A tyrosine in a loop, next to an arginine, marked one edge of the binding site on the target, UPF0102 protein GX060_08900 from a Bacillota bacterium. Beside it ran a helix, basic at one end and less polar toward the other. The binder was a helical miniprotein of 82 residues. All structures and binding effects described here were computed, and none was measured.

Target sequence: MRANQVGRYGEDAALRYLEDQGYRLVERNFHTRYGELDLIMLEGQQLVFVEVKARTSLRYGQAEEAITWRKLQKMRQLVAIYLAQGAPRHRGIRLDAVAVDIEPKTLRTLSIRHYKNIG

Starting binder: HRLSREDLEMLEAFVEYLLFIKAPADLTLDEFREYSLDFLTRVSRSEEGAEGAEERARRELSRYSDEDLEEARREHRRLRRQ

This is the structural model for those sequences.
């Protein structure tokens, strides 16, 4: 239960952060047999696929190391599936990651880091 | 000739698309190829724009052997019938 709650909270925090930066939500939690895309956003006319990494560790830097080449390739597979099924009007795509550090006792957001164009 | 993991994952995406549109289970290889072309054209249009999308898709599709596409076709049939 705690891991699911942290992941859910982190995704909500990332969404609010991106909306405050002027992004608009298209869809969240796009599921396939091969995995899930966390957030699908628009920044202007650019369709942005966002991987959210949330954690309660107090150790610095670990969230930023979560996006491997393997994860990036998996994201690309999921994006291809999404696009073929009928994405909204857009002019280009981008893959991003958002790292969210969460205080375990209060579920307070300690930091958010947004990594643009990771792939 | 062996496919990269990325190529295998794209073949999985072909199959997922066919399941989504409820394509018939017992496609011929030629029919499967046409659906795969439709998939790649849609992706290419979304990524790089409509102009030239089909040509780019045909080029991408040509990278897969008949054996590779046949394996994906059989996997689609198997999943469709579940």
């Amino acid at each position: 239960m705690r891991a699911n709650q942290v992941g859910r909270y982190g995704e909500d925090a990332a969404l609010r952060y991106l909306e405050d930066q002027g992004y608009r939500l298209v869809e969240r939690n796009f599921h396939t047999r091969y995995g899930e895309l966390d957030l699908i956003m628009l920044e202007g006319q650019q369709l942005v696929f966002v991987e959210v990494k949330a954690r309660t560790s107090l150790r610095y830097g670990q969230a930023e190391e979560a996006i491997t080449w393997r994860k990036l390739q998996k994201m690309r597979q999921l994006v291809a599936i999404y696009l073929a099924q009928g994405a909204p009007r857009h002019r280009g795509i981008r893959l991003d990651a958002v790292a969210v550090d969460i205080e375990p006792k209060t579920l307070r957001t300690l930091s958010i880091r947004h990594y643009k164009n990771i792939g | 000739h062996r496919l990269s993991r990325e190529d295998l994952e794209m073949l999985e995406a072909f199959v997922e698309y066919l399941l989504f549109i409820k394509a018939p289970a017992d496609l011929t290889l030629d029919e499967f190829r046409e659906y795969s072309l439709d998939f790649l054209t849609r992706v290419s249009r979304s990524e790089e724009g409509a102009e030239g999308a089909e040509e780019r898709a045909r080029r991408e599709l040509s990278r897969y052997s008949d054996e590779d596409l046949e394996e994906a076709r059989r996997e689609h049939r198997r999943l469709r019938r579940q």

The binder's first helix lay along the target helix from R70 to Q85 and reached the loop residues R33 and Y34. Its second helix met the target's A80, L83, A84, H90 and I93. Each mutant altered the running best binder, initially the starting design, and was compared with it.

## Mutant 1

A13→I + L19→W was predicted to bind far more weakly. In the first helix, A13 had rested against the target's I81, while L19 only grazed its R33. The mutant could not be placed reliably. Branched isoleucine may have crowded a spot suited to alanine, though tryptophan could also have contributed.

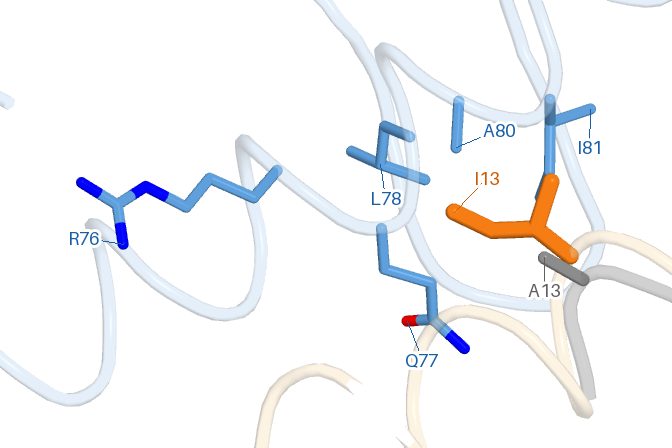
A13→I overlaid on the earlier pose near Q77, A80 and I81, with the old side chain gray, the new orange and target residues blue. Each close-up shows one of several predicted models, with close polar atoms joined by dashes; only those that persist from model to model count as bonds in the text.

## Mutant 2

With E9→V + Y17→R, predicted binding was much weaker and the pose uncertain. E9 had formed salt bridges with the target's R70 and K74, which valine cannot make. Y17 had covered the target's A84, a nonpolar contact probably less suited to arginine.

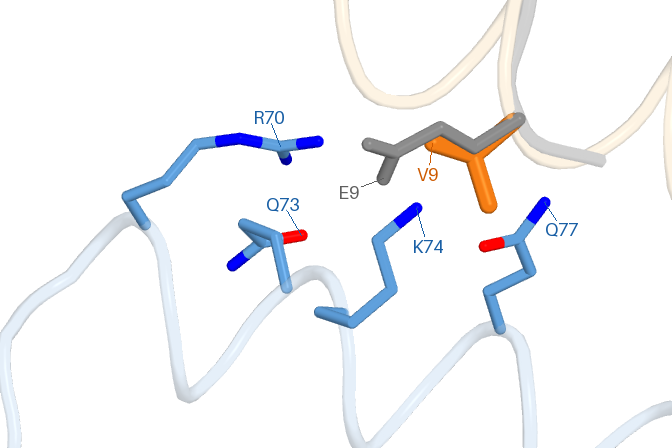
E9→V overlaid on the earlier pose near target R70, K74 and Q77.

## Mutant 3

F20→Q + E47→M was predicted to bind far more tightly. F20 had simply leaned on the target's Q85; glutamine added hydrogen bonds to that residue and to the target's H31 backbone. In the second helix, methionine kept E47's contacts with the target's L83 and I93, plausibly suiting these hydrophobic partners better than a carboxylate. The binder's E16 also gained a hydrogen bond to the R33 backbone. Both mutations entered the running best, their separate contributions unknown.

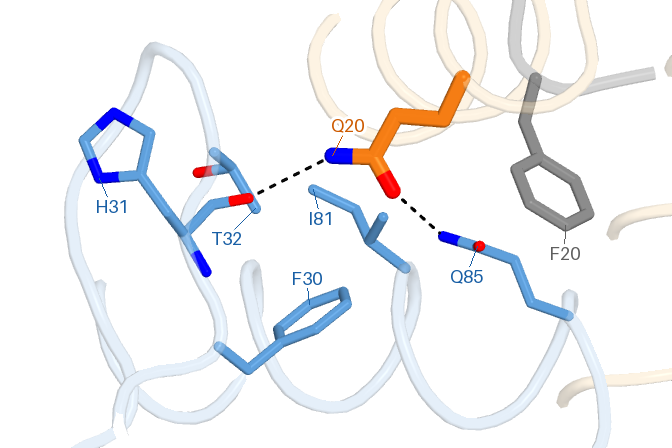
F20→Q beside target H31, T32 and Q85.

## Mutant 4

R5→S + E12→L gave far weaker predicted binding, with no dependable pose. Serine removed a positive charge near the target's R70, seemingly a benefit. However, E12 had lain against the target's Y34 and hydrogen-bonded to its Q77, a bond leucine's side chain cannot form.

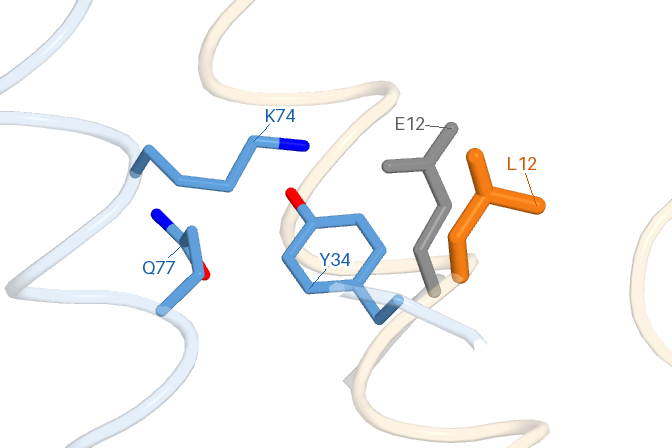
E12→L near target Y34, K74 and Q77.

## Mutant 5

For R5→E + A13→R, the prediction was much weaker binding and an unresolved interface. Glutamate should have complemented the target's R70, but arginine put a long, charged side chain where alanine had met its I81. Crowding at position 13 was a plausible, unproven cause.

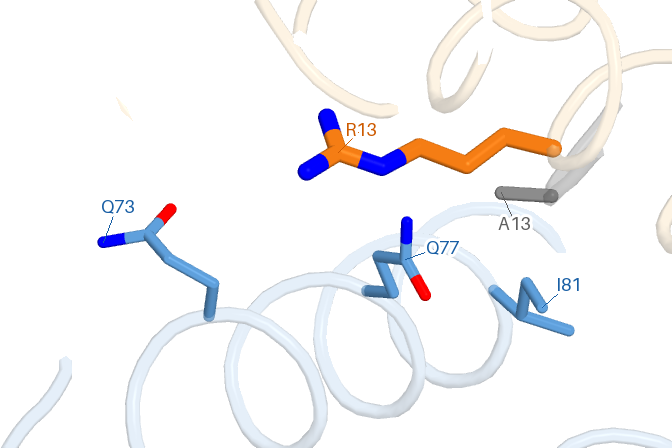
A13→R near target Q73, Q77 and I81.

## Mutant 6

E16→S + F39→Y was expected to bind far more weakly and yielded no trustworthy pose. E16 had spanned the target's T32, R33, Y34 and I81, a reach serine lacks. Tyrosine added a hydroxyl to the second-helix ring that had covered the target's A80 and A84. Either change could have mattered.

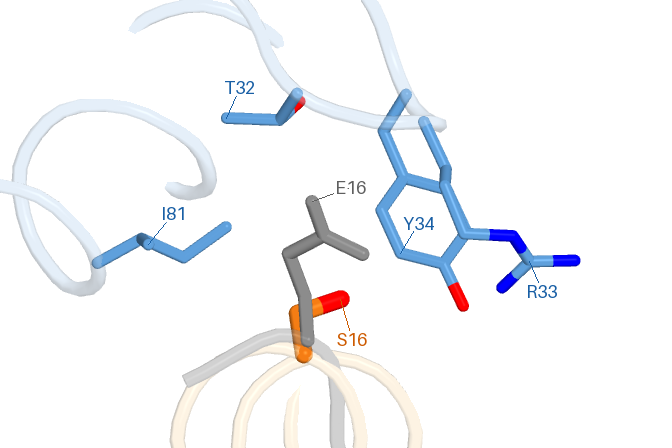
E16→S overlaid on the earlier pose near target T32, R33, Y34 and I81.

## Mutant 7

Y17→K was predicted to bind much more weakly, leaving the pose in doubt. The tyrosine had lain across the target's A84 and Q85. This lone mutation suggested that a flexible, positive side chain could not replace the ring's broad surface, consistent with the earlier arginine result.

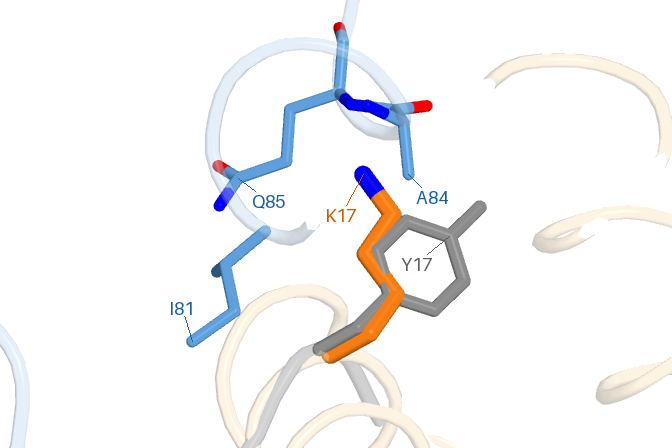
Y17→K overlaid on the earlier pose near target I81, A84 and Q85.

## Mutant 8

E12→F led to far weaker predicted binding and no reliable placement. A ring might have stacked on the target's Y34, but it could not reproduce glutamate's hydrogen bond to Q77. This part of the target apparently needed more than hydrophobic contact.

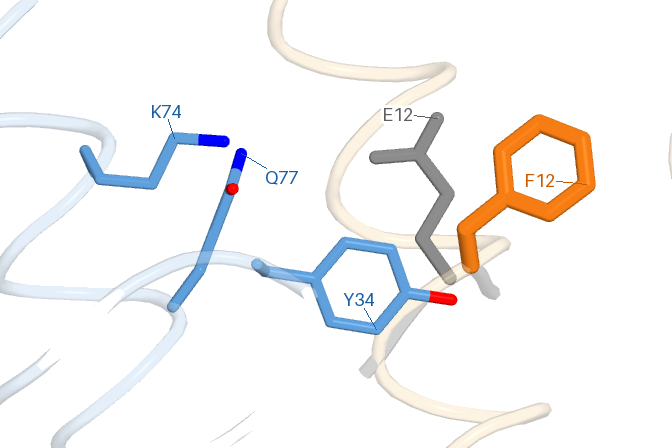
E12→F near target Y34, K74 and Q77.

## Mutant 9

The mutant E16→Q + R42→F was predicted to bind far more weakly, with an uncertain pose. Glutamine kept E16's length but removed its charge beside the target's R33. Phenylalanine replaced a flexible second-helix arginine that had touched the target's A84. The two effects could not be separated.

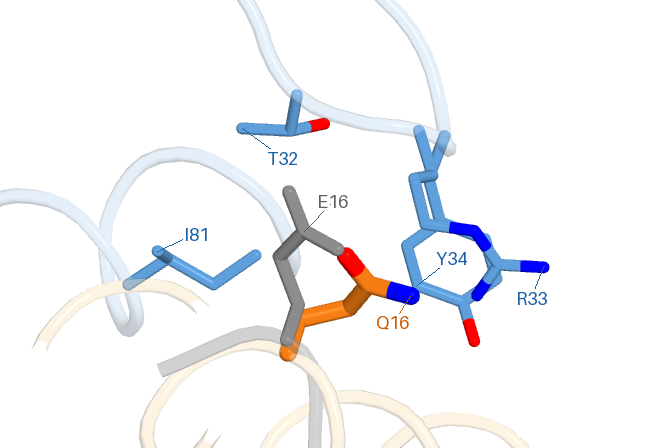
E16→Q overlaid on the earlier pose near target R33, Y34 and I81.

## Mutant 10

Q20→H + V43→I was predicted to bind more weakly. Histidine still touched the target's Q85 but lost glutamine's hydrogen bonds to it and to H31, and the binder's E16 lost its bond to the R33 backbone. Isoleucine added the target's L83 to valine's contacts with A80 and A84, apparently too little compensation.

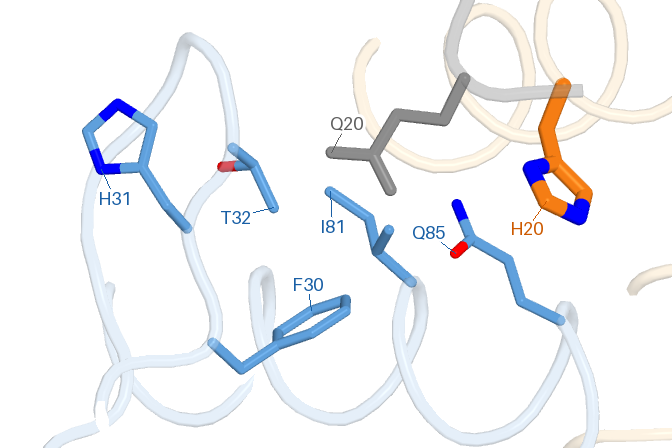
Q20→H beside target H31, T32 and Q85.

## Mutant 11

With E12→K + L19→D, predicted binding became far weaker. Aspartate gained a salt bridge to the target's R33, and lysine stayed against Y34, forming a backbone hydrogen bond with it. Yet the binder's E12 and E9 hydrogen bonds to Q77 disappeared. That loss, and a positive charge near the target's K74, may have outweighed the gains.

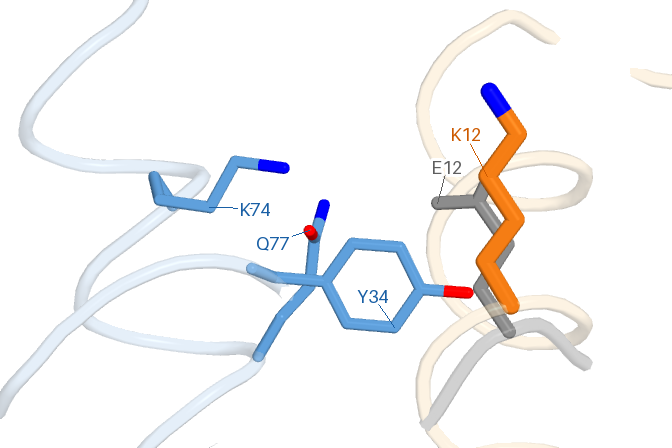
E12→K near target Y34, K74 and Q77.

## Mutant 12

R5→H + R42→Q weakened predicted binding. Histidine removed the like-charge pairing with the target's R70 but made no lasting contact in its place, while glutamine kept R42's contact with A84. R5 may have supplied useful packing despite its charge, although the contacts did not settle this.

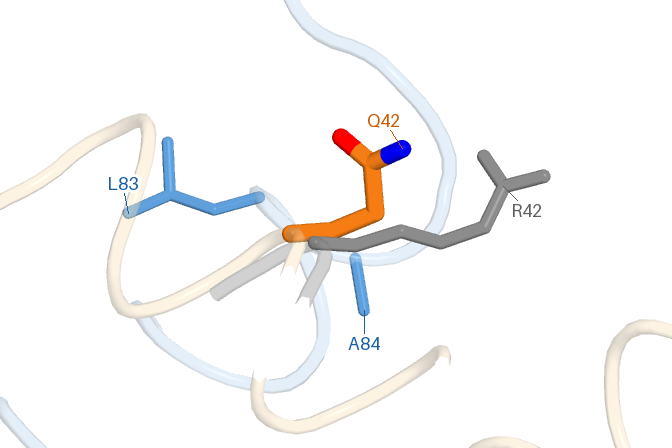
R42→Q beside target L83 and A84.

## Mutant 13

Y35→K was predicted to bind more tightly and became the running best. Neither side chain at this second-helix position consistently touched the target. Elsewhere, the binder's Q20 lost its packing against Q85, and its L79 lost contact with R33. The contacts did not explain the improvement.

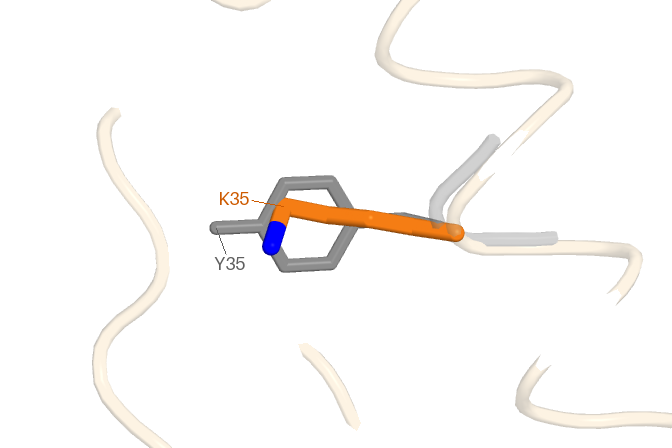
Y35→K, with no target residue close enough to draw.

## Mutant 14

Q20→M + M47→F was expected to bind more weakly. Methionine at 20 exchanged the hydrogen bonds to the target's H31 and Q85 for nonpolar contacts with F30 and I81. Phenylalanine at 47 kept the target's L83 and I93 and reached R76 and V79. The broader packing seemingly failed to repay the lost polar bonds.

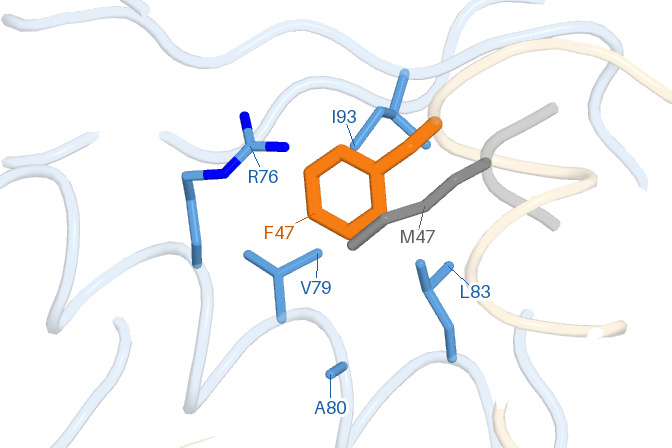
M47→F among target R76, V79, L83 and I93.

## Mutant 15

For S46→G + E60→Q, the prediction was tighter binding, and both mutations joined the running best. Glycine gave up serine's contact with the target's L83 but kept the backbone hydrogen bond to H90. The binder's M47 gained contacts with V79 and A80, while its F39 left A80. Glycine perhaps let methionine settle closer, though an indirect effect from position 60, off the interface in the third helix, remained possible.

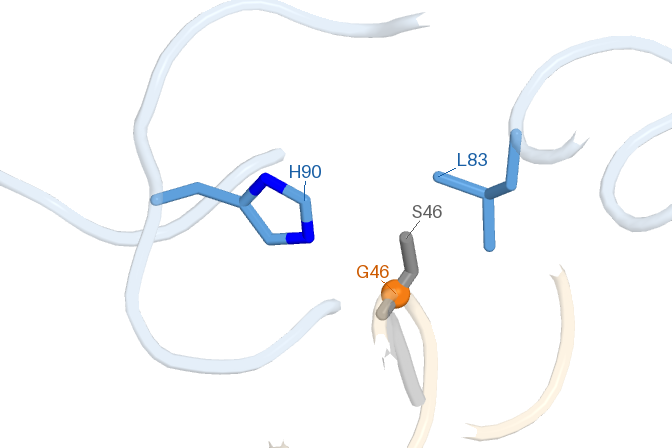
S46→G beside target L83 and H90.

## Mutant 16

R42→F + V43→F was predicted to bind far more weakly and could not be positioned with confidence. R42 had touched the target's A84, and V43 its A80. Those small alanines probably let the helices approach closely, leaving little room for two rings.

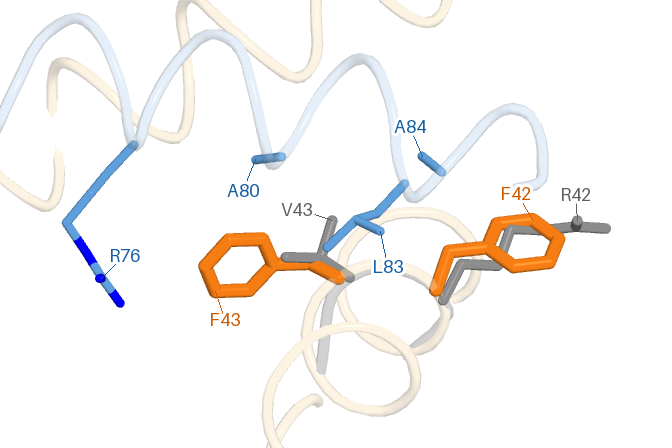
R42→F + V43→F overlaid on the earlier pose near target A80, L83 and A84.

## Mutant 17

D7→E + Q60→R left predicted binding about the same. Neither position, in the first and third helices respectively, engaged the target before or after. The running best was retained.

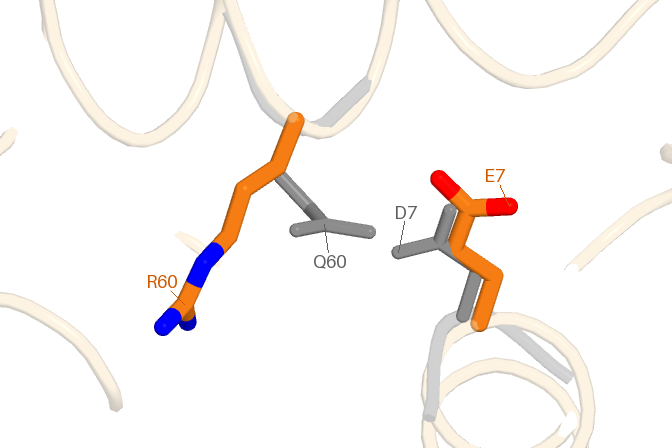
D7→E + Q60→R, with no target residue close enough to draw.

## Mutant 18

E16→F was predicted to bind about as tightly as the running best, and was not kept. The ring lost glutamate's salt bridge and hydrogen bond to the target's R33 and its contacts with T32 and I81, but still lay against R33 and Y34. Aromatic packing may have compensated, so negative charge here appeared dispensable.

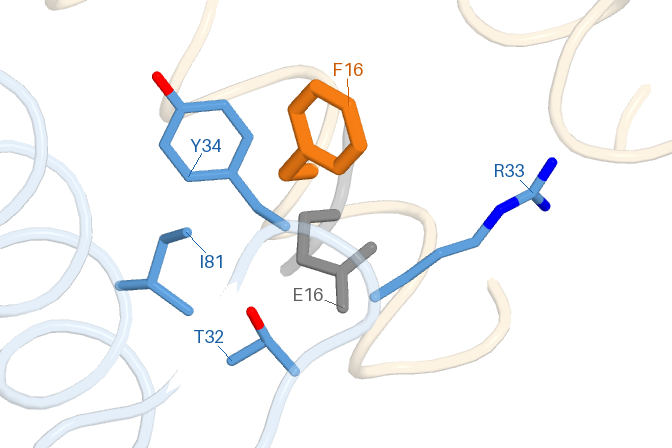
E16→F beside target T32, R33, Y34 and I81.

## What the target wanted

The overall best was mutant 15, carrying F20→Q + Y35→K + S46→G + E47→M + E60→Q. It was predicted to bind far more tightly than the starting design, with a confidently modelled interface.

Final binder: HRLSREDLEMLEAFVEYLLQIKAPADLTLDEFREKSLDFLTRVSRGMEGAEGAEERARRQLSRYSDEDLEEARREHRRLRRQ

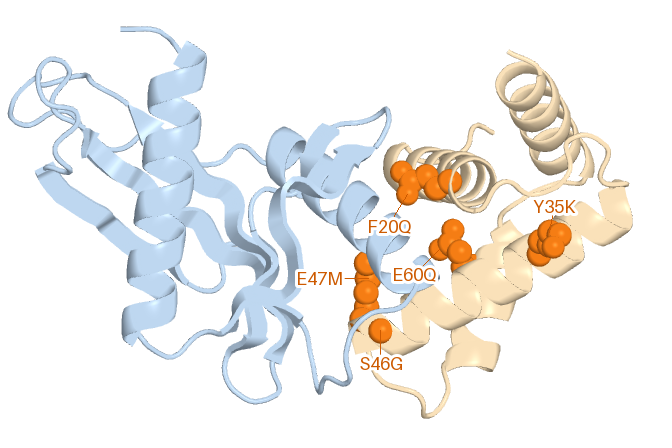
The final complex, with the target pale blue, the binder pale orange and the changed side chains as orange spheres.

On the binder's first helix, the predictions favored glutamate at 12, between the target's Y34 and Q77, and tyrosine at 17, over A84 and Q85; single mutations supported both. Position 16 accepted glutamate or phenylalanine against the target's R33 and Y34. Paired mutations suggested keeping E9 by Q77, a small residue at 13 against I81, and glutamine at 20 to hydrogen-bond with H31 and Q85.

On the second helix, again from paired mutations, they favored compact valine at 43 against the target's A80, glycine at 46 with its backbone bonded to H90, and methionine at 47 against V79, A80, L83 and I93. The changes to avoid were hydrophobic or positive residues at 12, positive residues at 17, and probably bulk at 13, rings at 42 and 43, and trading hydrogen bonds for packing at 20.